# Substitutions in an antibody Fv against a periplasmic protein

The target is a periplasmic protein from Enterobacterales.

Target sequence: MKFPTIVLGLSSFIFSGMTLAAETTMQPEAITSALNLNKEQKSELIKLHASAEQCMNNIDAGKYQPKLFLEMIKKGQVDDAVFTQQITIQNELHTQAAHCRITYYTSISNMLTKAQKQKLLEMYQKGQ

Starting Fv, numbered sequentially along each chain: VH: QITLKESGPTLVKPTQTLTLTCTVSGFRVSLWAMHWIRQPPGKALEWLGVILEFDQTAYNAAFMSRLTITKDNSKNQVVLTMNNMDPVDTATYYCARASFGSPLIANWGQGTLVTVSS VL: DIQMTQSPSSLSASVGDRVTITCKASQDISNKLAWYQQKPGKAPKLLIYDAKILRTGVPDRFSGSGYGTDFTFTISSLQPEDIATYFCQQDYSLPSTFGQGTKLEIK

Computed backbone of the complex, before any changes:
């Protein structure tokens, strides 16, 4: 699978959670099918997915200005203060997005039966 | 509530550069894969390219030599620039966002028609 | 590039009819096929992904099947609000490519 691995894997891997098996998506409908969720679990999963999207949507990324790195390259000079500021911002954004993702997975795990959880773990290991 | 809205000129002359802006609300463009797709009148949709978090891009090879996609994080916008427009580039242009946890393109703007003619 | 050949290009059917649309990929795309509905003057709406998985909020009269190169989209009982153009998309490899669409009309 070439398209999702190259383009979507990087973005999906960091922020959209392509840490499950390569053929598994984080979409509620796909998870429902793969784990054979009942109606109540499906309804809760839809809410958890909406909460995860809201978690991502609430991250304030307005201070991240990658053009400032380009300007350093154009000048041939590193501005250490700007570099440190922007790297710190980037790391904070990565941390917040990763936290949204792990919260989603752990909330999913908490509503599963033991058998469903084992299936989820197997899917995750195959995608590693 | 997530919204995406394309804006820019509706008429462009051949050889001119098209610049379209996708303004969004309800999320930060910095953290999402954002796509540009177009649809010539009566024809199939054509995927133009995507810009990922931290500004990595991938372009359709057919357009790559004249296509640039950027983000303006301070304005929460994604910008399409396409050089050397030709009448065959007449189309409705859409911006779109990928879904959380999936490569799926699920959130589309309404589109904007760009006509390229003398 | 992977070519998506969709048929028929247009279709006229009565309310209550079963409607079937096919999409053929020029090479194996596994299950990486999506189906969209596009009403006049509106943005496309994702109905089905991974060939057969129905998007939440999409009526269950819509369904999809297929794997590899041959895919089928079905409306089990056509409703008046289903008037639209339907098209497939592969997301197996870059560039993502689309079928030209099937314009569906009610008799």
């Amino acid at each position: 699978m070439k398209f999702p691995t190259i383009v979507l894997g990087l973005s999906s891997f960091i922020f959209s959670g392509m840490t499950l098996a390569a053929e598994t998506t984080m979409q509620p409908e796909a998870i429902t099918s793969a784990l054979n969720l009942n109606k109540e679990q499906k309804s809760e999963l839809i809410k958890l997915h909406a909460s995860a999207e809201q978690c991502m949507n609430n991250i304030d990324a307005g201070k991240y200005q990658p053009k400032l790195f380009l300007e350093m390259i154009k000048k041939g000079q590193v501005d250490d203060a700007v570099f440190t500021q922007q790297i710190t911002i980037q790391n904070e954004l990565h941390t917040q997005a990763a936290h949204c993702r792990i919260t989603y997975y752990t909330s999913i795990s908490n509503m599963l039966t033991k058998a469903q959880k084992q299936k989820l773990l197997e899917m995750y290991q195959k995608g590693q | 509530q997530i919204t995406l809205k394309e804006s820019g000129p509706t008429l462009v002359k051949p050889t001119q550069t098209l610049t379209l802006t996708c303004t969004v609300s309800g999320f930060r463009v910095s953290l999402w894969a954002m796509h540009w797709i177009r649809q010539p009148p009566g024809k199939a949709l054509e995927w133009l390219g995507v810009i990922l978090e931290f500004d990595q891009t991938a372009y359709n090879a057919a357009f790559m030599s004249r296509l640039t996609i950027t983000k303006d994080n301070s304005k929460n916008q994604v910008v399409l620039t396409m050089n050397n427009m030709d009448p065959v580039d007449t189309a409705t242009y859409y911006c779109a966002r990928a879904s959380f946890g999936s490569p799926l393109i699920a959130n589309w703007g309404q589109g904007t028609l760009v006509t390229v003619s003398s | 590039d992977i070519q998506m050949t969709q048929s028929p290009s247009s279709l006229s059917a009565s309310v209550g009819d079963r409607v079937t649309i096919t999409c053929k990929a020029s090479q194996d795309i596994s299950n990486k096929l999506a189906w969209y509905q596009q009403k006049p003057g509106k943005a496309p709406k994702l109905l089905i992904y991974d060939a057969k998985i129905l998007r939440t909020g999409v009526p269950d009269r819509f369904s999809g099947s297929g794997y590899g190169t041959d895919f089928t989209f079905t409306i089990s009982s056509l409703q008046p609000e289903d008037i639209a153009t339907y098209f497939c998309q592969q997301d197996y490899s870059l560039p993502s490519t689309f079928g030209q669409g099937t314009k569906l009309e009610i008799k």

All structures and outcomes here come from computation, not experiment.

## Trial 1: VH positions 55 and 102

If we introduce D to F at VH position 55 and S to N at VH position 102, predicted binding loosens. VH F55 settles against target Y64 and P66, but VH N102 loses the serine's packing on target Q27, and the binder shifts. Either substitution could be responsible, and neither is kept.

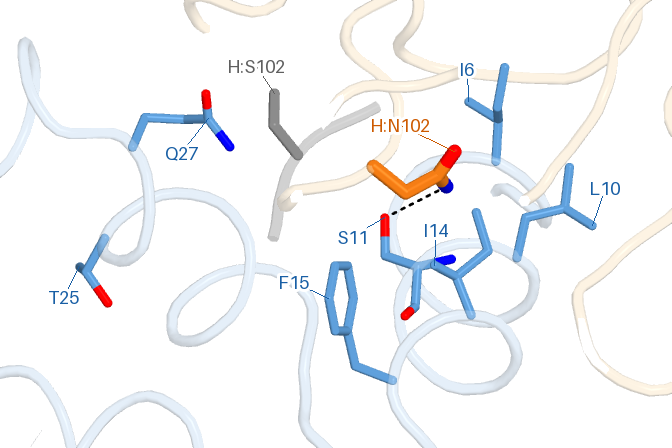
S to N at VH position 102 near target S11 and Q27, with the old side chain gray, the new one orange and target residues blue. These views use one predicted model apiece and draw its polar contacts as dashes; some don't hold up in repeat predictions, and the text doesn't count them.

## Trial 2: VL position 50

D to A at VL position 50 likely leaves binding neither tighter nor looser than at the start. The aspartate has no stable target contact at this stage, and alanine only grazes target T24. The starting design stays.

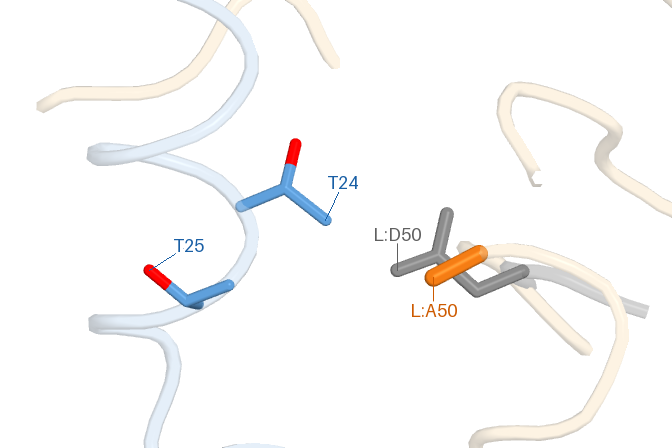
D to A at VL position 50, beside target T24 and T25.

## Trial 3: VH positions 28 and 103

The outcome of R to K at VH position 28 with P to L at VH position 103 is a predicted gain in binding. Both positions contact the target lightly at most, before and after. However, VH S102 gains a hydrogen bond to the target E23 backbone, while VH L31 and N73 lose contacts. Removing proline may let CDR-H3 adjust, though its effect is not isolated. Both substitutions are carried forward.

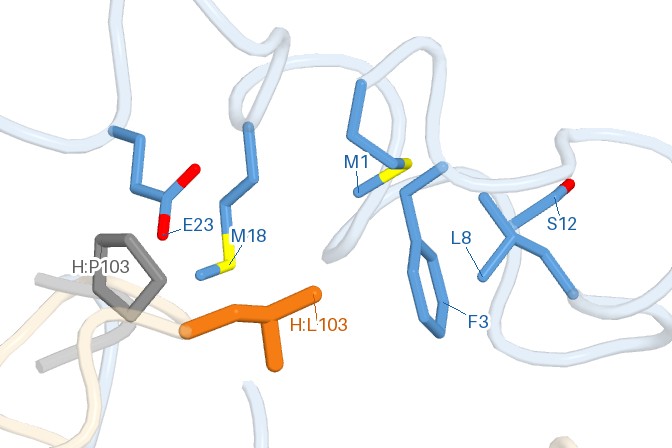
P to L at VH position 103, with target M18 and E23.

## Trial 4: VH position 54

The variant with F to Y at VH position 54 is modelled to bind about as tightly as the best design so far. Phenylalanine lies against target Y64, Q90, L93 and H94. Tyrosine keeps Q90 and H94 and hydrogen bonds to the H94 backbone, perhaps offsetting the lost contacts. Phenylalanine stays.

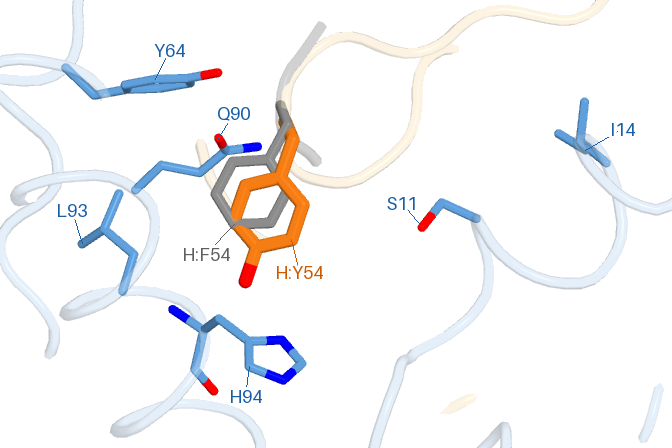
F to Y at VH position 54, among target Y64, Q90, L93 and H94.

## Trial 5: VH positions 54 and 104

The variant with F to N at VH position 54 and L to I at VH position 104 is predicted to bind far worse. Its placement on the target is too uncertain to read contacts from. Small, polar asparagine plausibly cannot replace the ring's packing, but the isoleucine may also contribute. Neither is kept.

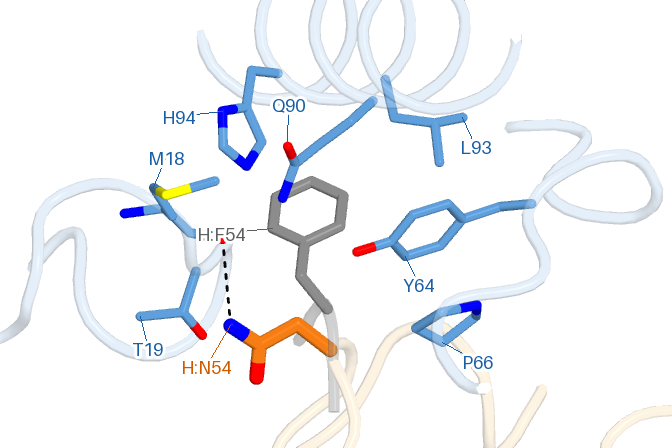
F to N at VH position 54, with target Y64, Q90, L93 and H94.

## Trial 6: VL position 96

With S to F at VL position 96, the binder is expected to hold the target more firmly. Serine makes no lasting contact, and the new CDR-L3 ring only brushes target L20 and A22. The benefit may be indirect: VH L52 now meets target L10, and VH Q56 meets target S11 and F15. The substitution is carried forward.

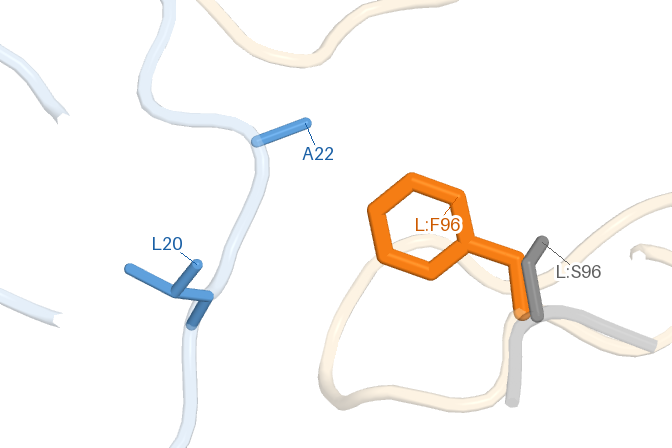
S to F at VL position 96, near target L20 and A22.

## Trial 7: VH position 54 and VL position 50

If we introduce F to T at VH position 54 and D to Y at VL position 50, computed binding becomes much looser. Threonine scarcely reaches the surface the phenylalanine covered. VL Y50 rests against target T24 and T25 but lacks the hydrogen bond to T24 that the aspartate has by now acquired. Bonds to the target backbone at A22 and E23 also disappear. Either substitution may be costly, and both are dropped.

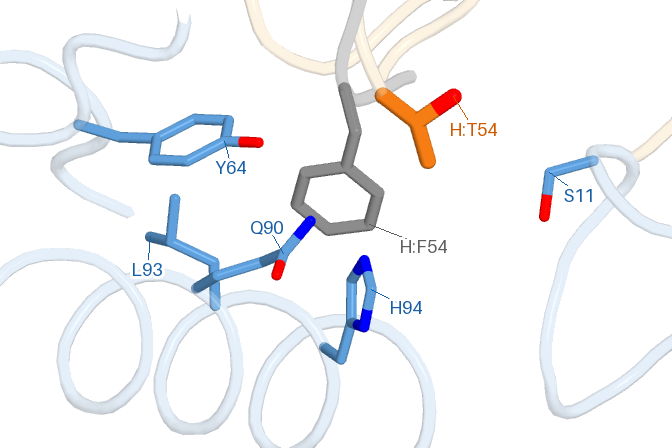
F to T at VH position 54, with target S11, Y64 and H94.

## Trial 8: VH position 52

L to K at VH position 52 is predicted to make a looser binder than the best design so far. Leucine nestles against target L10 and I14, whereas lysine finds no stable partner, and VH Q56 and L103 lose packing too. A charge probably suits this hydrophobic patch poorly. Leucine stays.

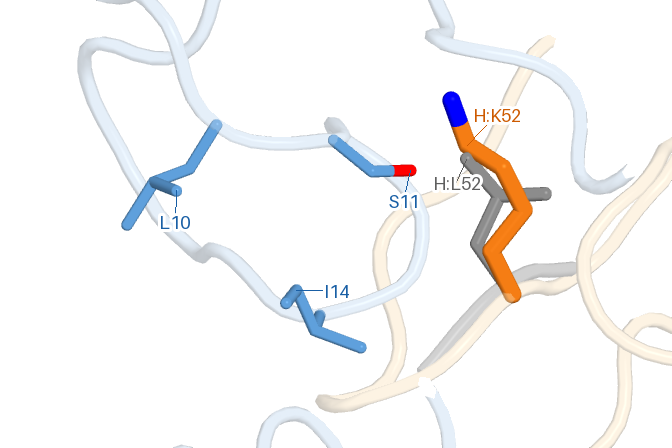
L to K at VH position 52, beside target L10, S11 and I14.

## Trial 9: VH position 54

The outcome of F to L at VH position 54 is a modelled loss of binding. Leucine retains target Y64 and L93 but gives up Q90 and H94. The binder shifts, and VH L52 leaves target L10 and I14. Since tyrosine is tolerated here, the site seems to favor a broad aromatic ring over hydrophobicity alone. Phenylalanine stays.

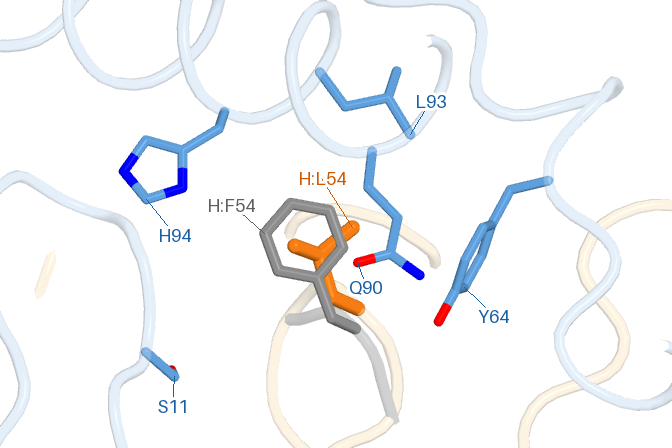
F to L at VH position 54, among target Y64, Q90, L93 and H94.

## Trial 10: VH positions 31 and 99

The variant with L to M at VH position 31 and S to A at VH position 99 is predicted to bind more tightly than the best design so far. Methionine keeps target I59 but loses M56, and alanine gives up a hydrogen bond to target Q27. These losses do not explain the gain, which may come from new packing of VH W32 on target M56 and VH F100 on target H49. Both substitutions are carried forward.

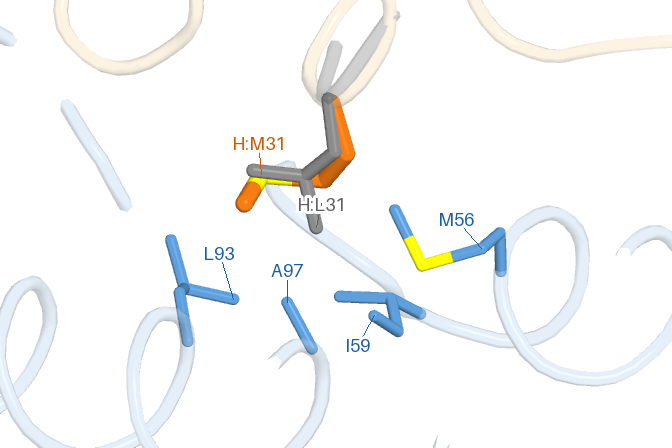
L to M at VH position 31, near target M56 and I59.

## Trial 11: VH positions 100 and 101

The variant with F to P at VH position 100 and G to F at VH position 101 is expected to bind far worse. VH F100 sits among target M26, H49, A52, M56, R101 and Y104, whereas proline packs only against target H49 and E53. VH F101 recovers part of that surface, which glycine merely skims. Lost packing or a constrained loop backbone could explain the result. Both are dropped.

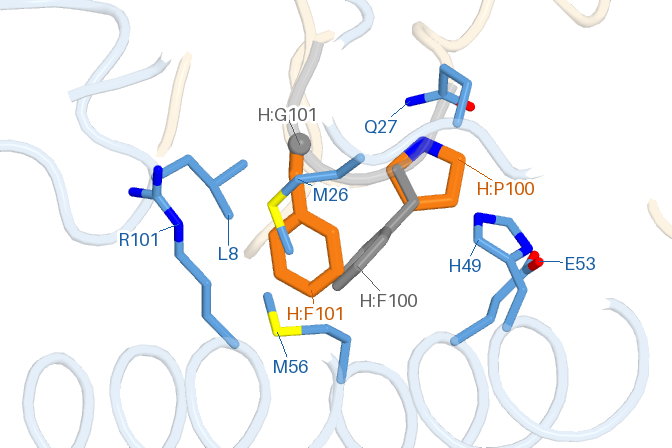
F to P at VH position 100 and G to F at VH position 101, with target M26, H49, M56 and R101.

## Trial 12: VH positions 100 and 104

With F to L at VH position 100 and L to I at VH position 104, the modelled binder holds the target about as firmly. VH L100 covers a smaller patch than the ring, at target M26, A52 and E53. VH I104 turns glancing contacts with target T24 and Q27 into packing, which may compensate. Neither is kept.

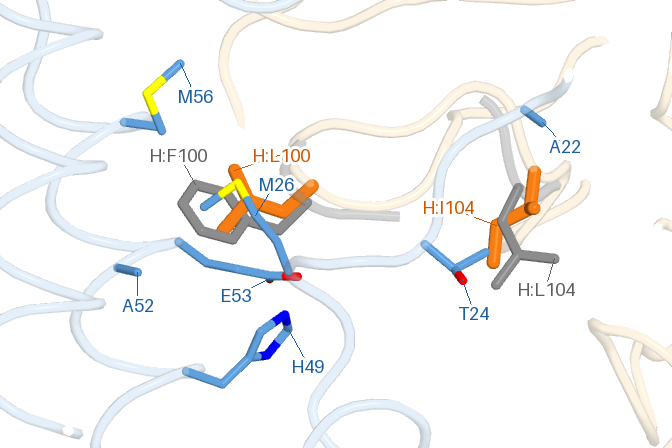
F to L at VH position 100 and L to I at VH position 104, with target T24, M26, A52 and E53.

## Trial 13: VL position 92

If we introduce Y to F at VL position 92, predicted binding holds steady. Both rings only skirt target L20 and A21, so the hydroxyl appears to add little. Tyrosine stays.

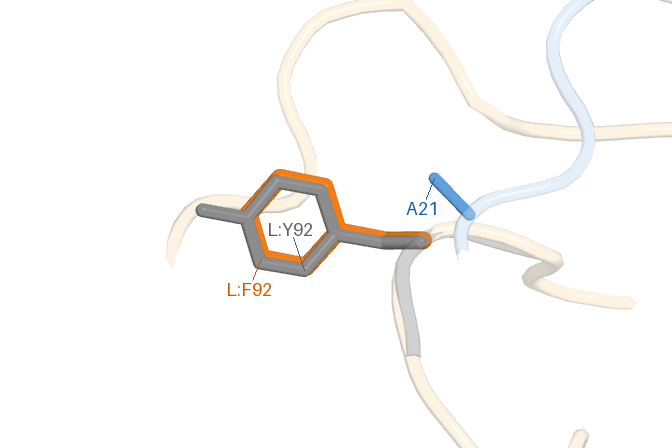
Y to F at VL position 92, beside target A21.

## Trial 14: VH position 54 and VL position 32

F to Y at VH position 54 with K to S at VL position 32 is predicted to make a much looser binder. VH Y54 loses target Y64, and VL S32 lacks the lysine's hydrogen bond to the target A22 backbone. The binder shifts, and VH L52 loses its packing. Tyrosine alone is neutral in trial 4, which points toward the lysine's removal, although that comparison uses an earlier design. Neither is kept.

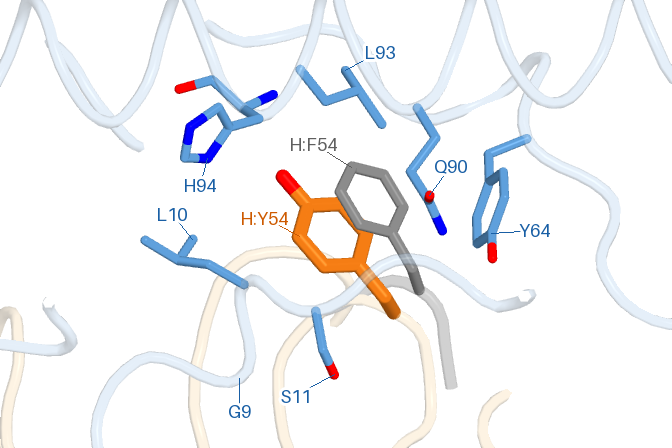
F to Y at VH position 54, with target Y64, Q90, L93 and H94.

## What the target favors

The best design overall comes from trial 10 and is predicted to bind far better than the start. It carries VH K28, M31, A99 and L103, plus VL F96.

Final sequence: VH: QITLKESGPTLVKPTQTLTLTCTVSGFKVSMWAMHWIRQPPGKALEWLGVILEFDQTAYNAAFMSRLTITKDNSKNQVVLTMNNMDPVDTATYYCARAAFGSLLIANWGQGTLVTVSS VL: DIQMTQSPSSLSASVGDRVTITCKASQDISNKLAWYQQKPGKAPKLLIYDAKILRTGVPDRFSGSGYGTDFTFTISSLQPEDIATYFCQQDYSLPFTFGQGTKLEIK

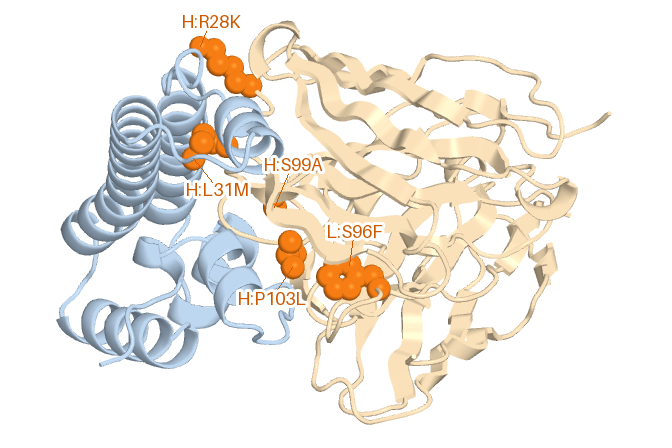
The final complex, with the target pale blue, the binder pale orange and side chains that differ from the start as orange spheres.

The predictions favor an aromatic ring at VH position 54, facing the target helix around Q90 and H94, and a nonpolar side chain at VH position 52, against target L10 and I14. VH position 100 suits a large hydrophobic residue near target M26 and A52, either phenylalanine or, alongside VH I104, leucine. VH W32 adds packing on target M56, and VH L103 on target L10, L20 and A22.

Polar contacts complete the modelled interface. VL K32 and D50 hydrogen bond to target A22 and T24, respectively. At positions never varied, VH R97 forms a salt bridge with target E53, and VL Y49 and T56 hydrogen bond to target E29.

The predictions argue against lysine at VH position 52 and smaller, nonaromatic residues at VH position 54. They also disfavor pairing VH P100 with F101 and, less certainly, removing VL K32.